# Mutations in a minibinder against TusB

The starting design, a 91-residue minibinder, lay with helices 2 and 4 against the sulfurtransferase complex subunit TusB from Motiliproteus. All structures were modelled, and every binding effect is a prediction drawn from them, not a measurement.

Target sequence: MVLHTVNSSPTQSRCLEDCLQLIRPPAVLLLIEDGVYGATTAHQALLDQLPDEISCTVLQPDVDARGLRPLLSERFDLVDDNGFVELTMKCDRVQSWY

Starting sequence: SKKEFVKMLKKRLKELEKLSGKDKSHFRYQLILFLRAILGTPLLSAEEKKEIFESLVKNSKFTEEEKEYIKEIIKAYEKYLEKELEKEKNQ

Computed backbone of the complex, before any changes:
């Protein structure tokens, strides 16, 4: 199982879009830093491309720093720093998308 | 190889040190991935991994706030490192 991290917004780069084209179950998607903008309902059409089997998570400190809680898609679960650590251990490797 | 892996770790440590006091979000991200890469390698013993973790807490180039955060993240990984240490004892 691969943990995919994306750290730039869909308006900054194609990283999330490229990740979505290559991600395959079993996998976890974690949005971090400016990547958390991809978890908002403004980008729901892009998120609709994901298989239902993919677990979608977003890093809570990065969401809170940007004030995005009321805008998050229901597709995403918030995780804190401990949750991030646990995801890195649950998965066999981390694929970073810069 | 182990030498190439250690060289990569030293490069990533220098990058972490450059982030100190500047970008908390990117520091958090890079720290977690750095520690995970250390835990995940077959190229280091569990004892070597433990020594690297302990040296990070003592690194004078990090702020005291950053050292406390490093301790917290290491504590979250500690149960996995302890499992590796026990495996090495039983060999």
């Amino acid at each position: 199982m691969v943990l995919h991290t994306v750290n730039s917004s869909p308006t900054q780069s194609r990283c999330l879009e490229d990740c979505l084209q290559l991600i395959r179950p079993p996998a976890v998607l974690l949005l971090i830093e400016d990547g958390v903008y991809g978890a908002t309902t403004a980008h729901q059409a892009l998120l609709d491309q994901l298989p239902d089997e993919i677990s979608c998570t977003v890093l809570q400190p990065d969401v809170d720093a940007r004030g995005l809680r009321p805008l998050l898609s229901e597709r995403f679960d918030l995780v804190d720093d401990n949750g991030f650590v646990e995801l890195t251990m649950k998965c066999d490797r981390v694929q970073s998308w810069y | 190889s182990k030498k190439e892996f250690v060289k990569m770790l030293k490069k990533r440590l220098k990058e972490l040190e450059k982030l100190s006091g500047k970008d908390k979000s990117h520091f958090r991200y890079q720290l977690i991935l750095f520690l995970r890469a250390i835990l995940g390698t077959p190229l280091l013993s569990a004892e070597e991994k433990k020594e690297i973790f302990e040296s990070l807490v003592k690194n004078s180039k990090f702020t005291e706030e950053e050292k406390e955060y490093i301790k917290e993240i290491i504590k979250a990984y500690e149960k996995y490192l302890e499992k590796e240490l026990e495996k090495e004892k039983n060999q």

Below, residues belong to the binder unless marked as the target's. On helix 2, Ser25, His26 and Arg28 met an acidic patch (target Glu33, Asp62 and Asp81), Tyr29, Ile32 and Leu33 surrounded target Phe84, and Arg36 hydrogen-bonded to the backbone of target Thr88 and Cys91. Helix 4 covered target Val85 and Met89. Each mutant was made from, and compared with, the best design so far, termed the template.

## A76L, K87E

Modelled with TusB, the A76L/K87E mutant appeared to bind more strongly. On helix 4, Ala76 had touched only target Val85, whereas leucine also reached target Asn82, plausibly burying more surface. Position 87 made no lasting contact, though neither mutation was tested alone. This mutant became the template.

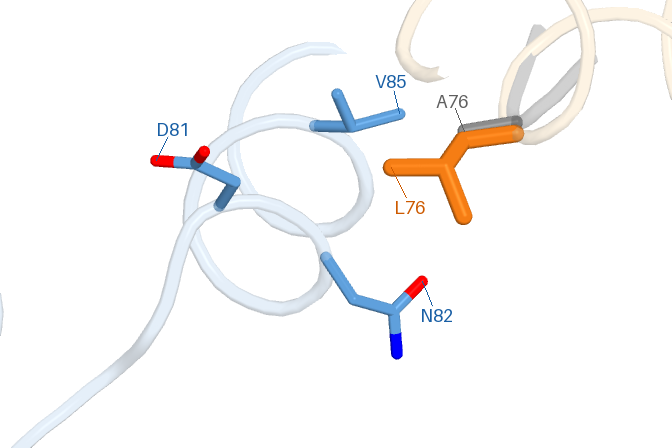
A76L beside target Asp81, Asn82 and Val85, with the old side chain gray, the new one orange and target residues blue. In every panel, a dashed line is a polar contact in that particular model; the discussion ignores those that don't recur across predictions.

## R28Y, L33Y

With R28Y and L33Y, predicted binding was far looser. Tyr33 added contacts with target Thr5 and Phe84, but Tyr28 gave up the salt bridges to target Asp62 and Asp81, and Tyr29 and Tyr69 lost hydrogen bonds. These polar losses probably outweighed the added packing.

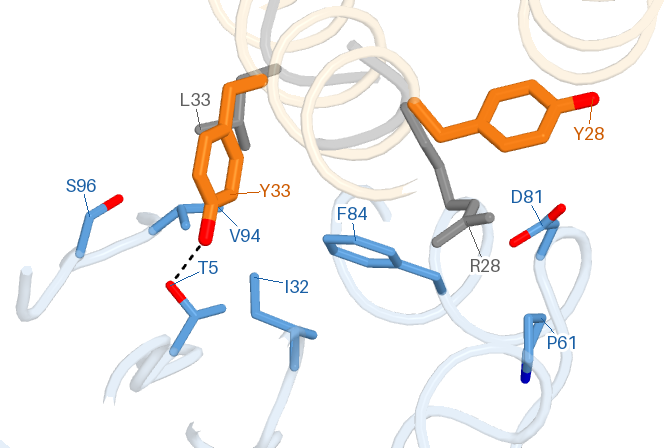
R28Y and L33Y among target Thr5, Pro61, Asp81 and Phe84.

## R28V, L39F, Y69K, K79Y

Combining R28V, L39F, Y69K and K79Y was computed to be highly unfavorable. Lys69 paired with target Asp81, but the salt bridges of Arg28 disappeared, as did that between Lys79 and target Glu86. Phe39 found no stable partner. Poorer charge pairing likely contributed.

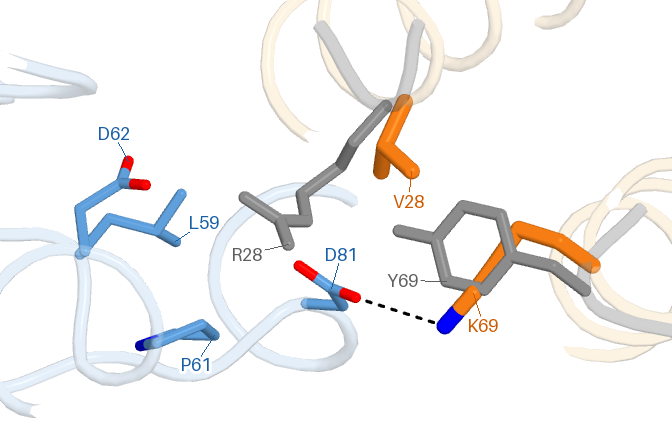
R28V and Y69K near target Asp62 and Asp81.

## S25Q, R36L, L76A

The binder carrying S25Q, R36L and L76A fell far below the template in predicted binding. It could not be placed reliably, leaving its contacts unknown. Leucine cannot supply the side-chain hydrogen bonds of Arg36, and L76A undid the earlier enlargement.

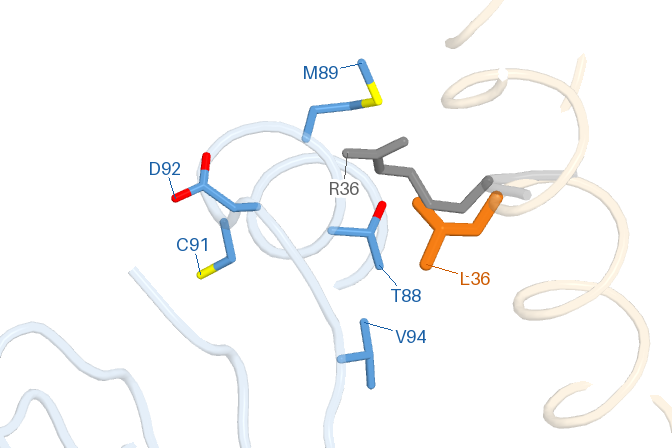
R36L, laid onto the template's pose, beside target Thr88, Met89 and Cys91.

## Y29F, L33F, R36F

Introducing Y29F, L33F and R36F greatly loosened the modelled grip. No dependable pose emerged. Phenylalanine lacks the groups that bonded Tyr29 to target Ser96 and Arg36 to the target backbone, a possible cause.

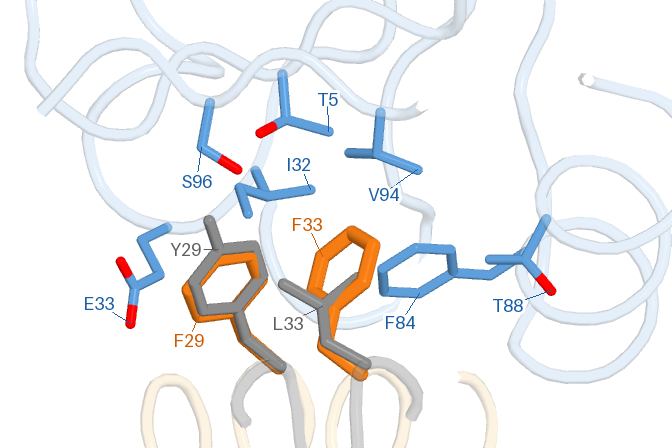
Y29F and L33F near target Phe84, Val94 and Ser96.

## Y29Q, R36Y

In the model, the Y29Q/R36Y mutant seemed a much weaker binder. Gln29 hydrogen-bonded to target Asp62, while neighboring Arg28 lost its salt bridges. Tyr36 lay against target Thr88, Met89 and Val94 without bonding to the backbone, suggesting that packing was a poor substitute for polar anchoring.

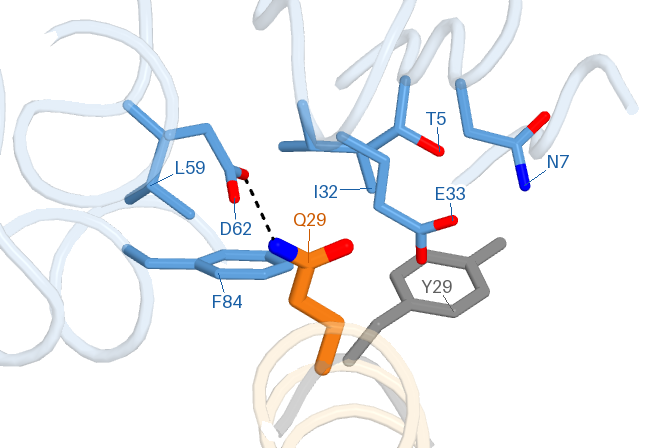
Y29Q among target Ile32, Glu33, Leu59 and Asp62.

## H26Y, R36L, K79N, Y80Q

With H26Y, R36L, K79N and Y80Q, the binder was predicted to hold TusB far more loosely. It adopted another pose, with Leu36 against target Phe84 and Gln80 against target Arg93. Position 26 lost its link to target Glu33, and positions 79 and 80 theirs to target Glu86.

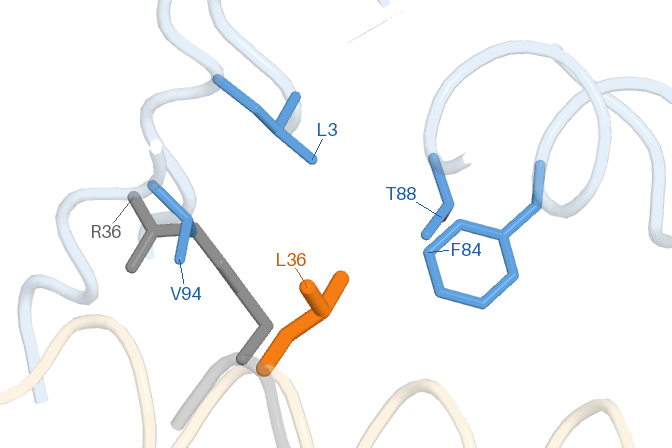
R36L near target Phe84, Thr88 and Val94, with the template laid onto the new pose.

## H26N, L33K, Y80W

The computed effect of H26N, L33K and Y80W was strongly unfavorable. Placement was too uncertain to assign contacts. Leu33 had rested on target Val94, a nonpolar setting where lysine's charge may be costly to bury.

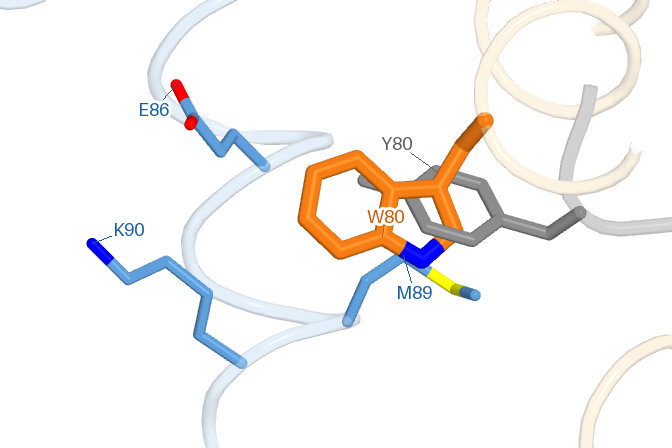
Y80W beside target Glu86, Met89 and Lys90.

## L33M, L39I, E72K

The binder carrying L33M, L39I and E72K outperformed the template in predicted binding. Flexible Met33 leaned on target Phe84 instead of Val94, and Ile39 settled against target Met89, which leucine had only grazed. On helix 4, Lys72 replaced an unengaged glutamate and formed a salt bridge with target Asp81. Any of these may have helped, although Arg36 lost its bond to target Cys91. All three were carried forward.

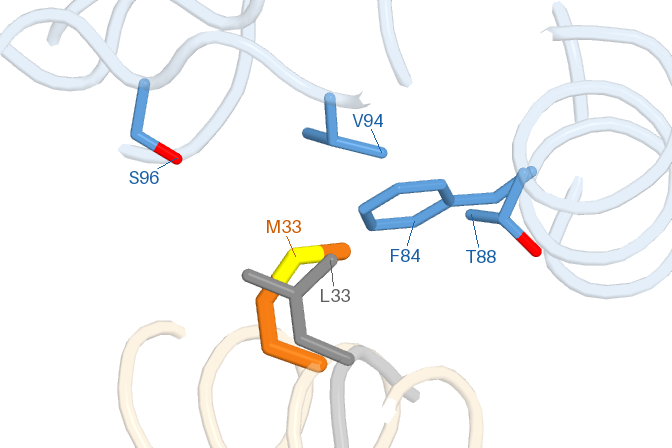
L33M beside target Phe84 and Val94.

## R36Y, K72S, I73V, L76E

After R36Y, K72S, I73V and L76E, the expected grip was much looser. Tyr36 made no backbone hydrogen bond, and positions 72 and 73 let go of target Asp81. Glu76 preserved the packing but sat near target Glu86, probably repelling it, and Lys79 lost its salt bridge there.

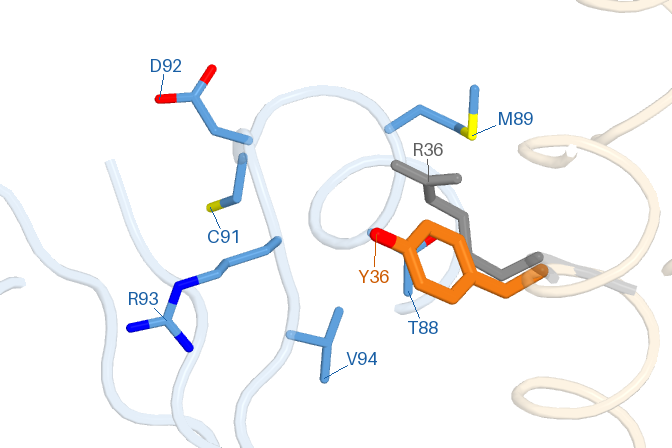
R36Y beside target Thr88, Met89 and Val94.

## S25F, I39D, Y80R

The modelled S25F/I39D/Y80R mutant appeared to bind far more weakly. Its position on TusB was unresolved. Ile39 and Tyr80 had both covered target Met89, whose nonpolar side chain presumably suits charged neighbors poorly.

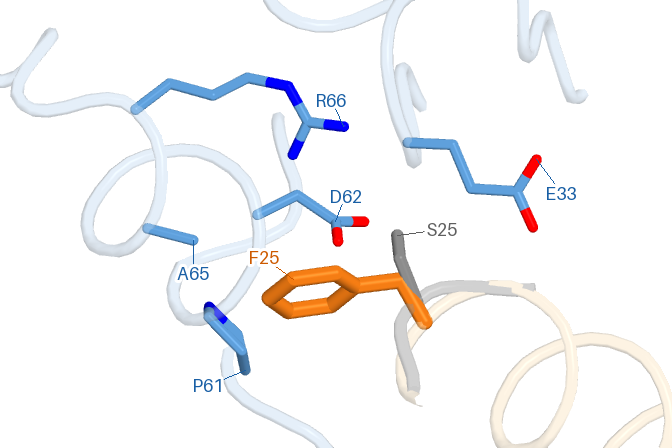
S25F near target Glu33, Asp62 and Arg66.

## R28M, K72E

For R28M with K72E, much looser binding was predicted. Met28 touched target Asp81 but could not replace arginine's salt bridge to target Asp62, and Glu72 lost lysine's pairing with target Asp81. Removing positive charge opposite the acidic patch was the likely cost.

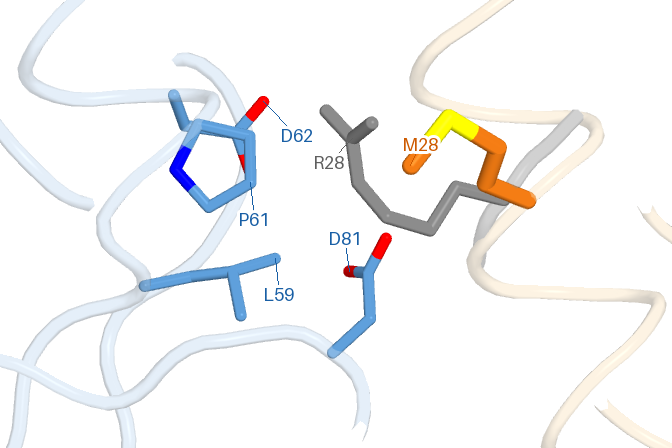
R28M among target Pro61, Asp62 and Asp81.

## Y29Q, I32S, M33I, K72R

Together, Y29Q, I32S, M33I and K72R were predicted to be very unfavorable. No trustworthy arrangement was found. Ile32 and Met33 had both contacted target Phe84, so thinner hydrophobic cover is one possible explanation.

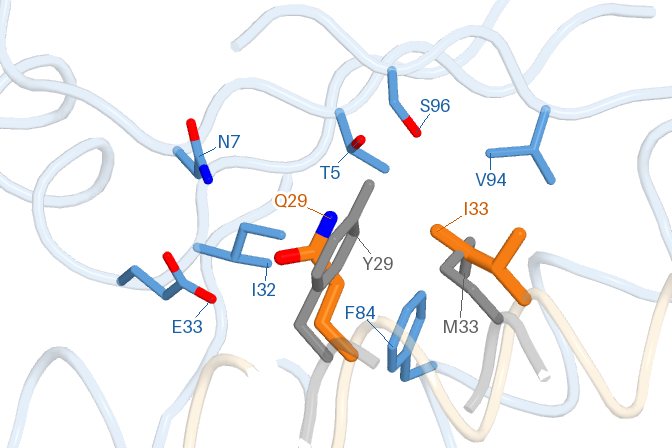
Y29Q and M33I near target Ile32, Phe84 and Ser96.

## R28S, R36F, I39T, Y80W

The binder bearing R28S, R36F, I39T and Y80W greatly underperformed the template in computed binding. It had no well-defined pose, perhaps because the arginines tying helix 2 to target Asp62 and Thr88 were removed together.

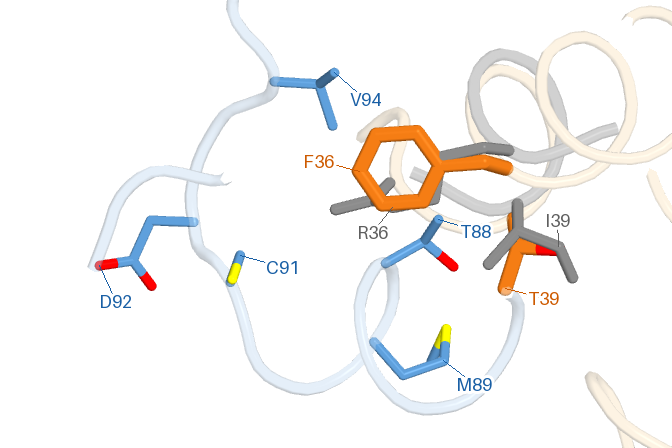
R36F and I39T beside target Thr88, Met89 and Cys91.

## S25F, I32L, I73V, Y77M

Altering the template by S25F, I32L, I73V and Y77M sharply weakened its predicted grip. No reliable contacts were available to explain this. Phenylalanine cannot reproduce the hydrogen bond from Ser25 to target Asp62, and the other mutations all reshaped packing residues.

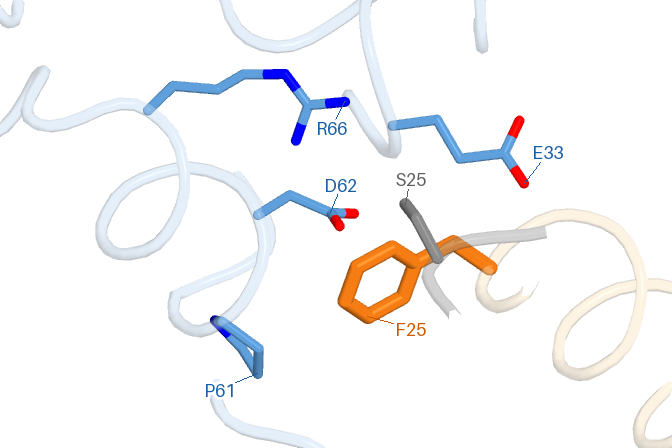
S25F near target Glu33, Pro61 and Asp62.

## K2E, S25E, H26K, Y77F

Modelled in complex, the K2E/S25E/H26K/Y77F mutant seemed a stronger binder. Glu25 formed a salt bridge with target Arg66, despite lying near the like-charged target Asp62. Lys26 replaced histidine's hydrogen bond to target Glu33 with a salt bridge. Phe77 lost the bond to target Thr88 but still covered target Val85 and Met89, while position 2, on helix 1, remained unengaged. The new charge pairs plausibly helped, though no mutation was isolated. This mutant became the template.

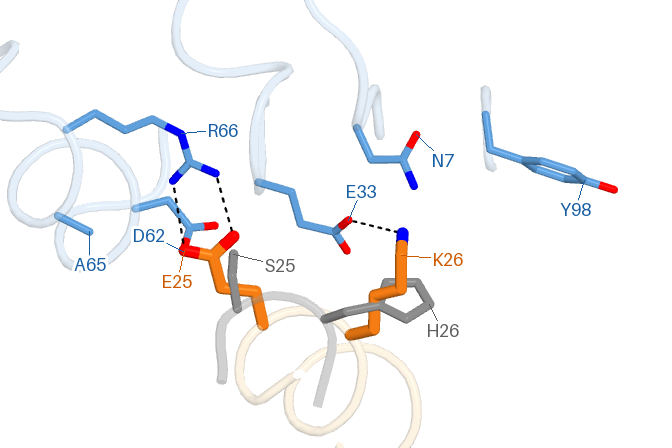
S25E and H26K among target Glu33, Asp62 and Arg66.

## Y29H, R36Y, Y80V

With Y29H, R36Y and Y80V, computed binding was far looser. The binder shifted: Tyr36 took the former place of Tyr29 at target Thr5 and Ser96, His29 moved to target Asp62 and Asp81, and Val80 met target Thr88 instead of Met89. The backbone bonds made by Arg36 were gone.

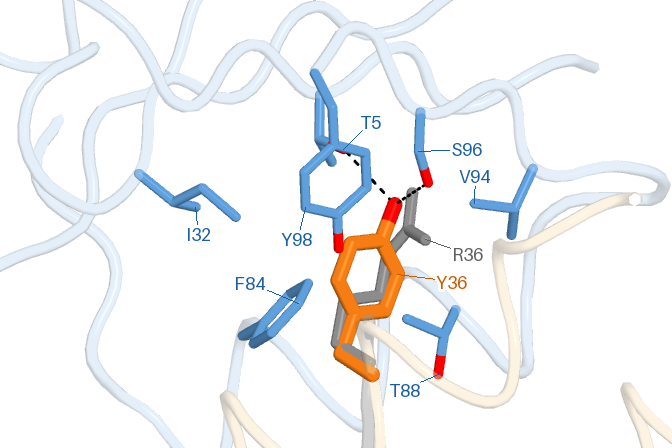
R36Y near target Thr5, Phe84 and Ser96, with the template laid onto the new pose.

## The final design and what TusB favored

The best design combined K2E, S25E, H26K, L33M, L39I, E72K, A76L, Y77F and K87E. It had a confidently modelled interface and was predicted to bind far better than the starting design.

Final sequence: SEKEFVKMLKKRLKELEKLSGKDKEKFRYQLIMFLRAIIGTPLLSAEEKKEIFESLVKNSKFTEEEKEYIKKIIKLFEKYLEKELEEEKNQ

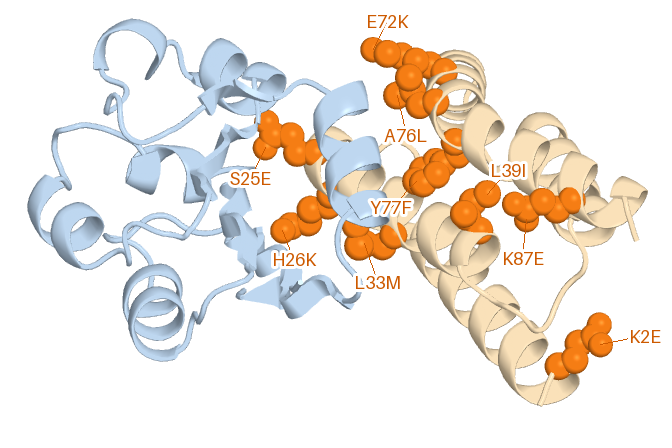
The final complex, with TusB pale blue, the binder pale orange and side chains differing from the start as orange spheres.

The predictions favored matched charges around a hydrophobic center. Lys26, Arg28, Lys72 and Lys79 paired with target Glu33, Asp62, Asp81 and Glu86, respectively, and Glu25 with target Arg66. Ile32 and Met33 covered target Phe84, while Ile39, Leu76, Phe77 and Tyr80 supplied aliphatic or aromatic packing over target Val85 and Met89. Position 77 did not need a hydroxyl.

They also favored keeping the hydrogen bonds from Tyr29 to target Thr5 and Ser96, and from Arg36 to the backbone of target Thr88 and Cys91. Every mutant that replaced Arg28, Tyr29 or Arg36 fared far worse, although each carried other mutations too. With the same caveat, the predictions argued against phenylalanine at 25, aromatic rings at 33, charged side chains at 33, 39 or 80, and glutamate at 72 or 76.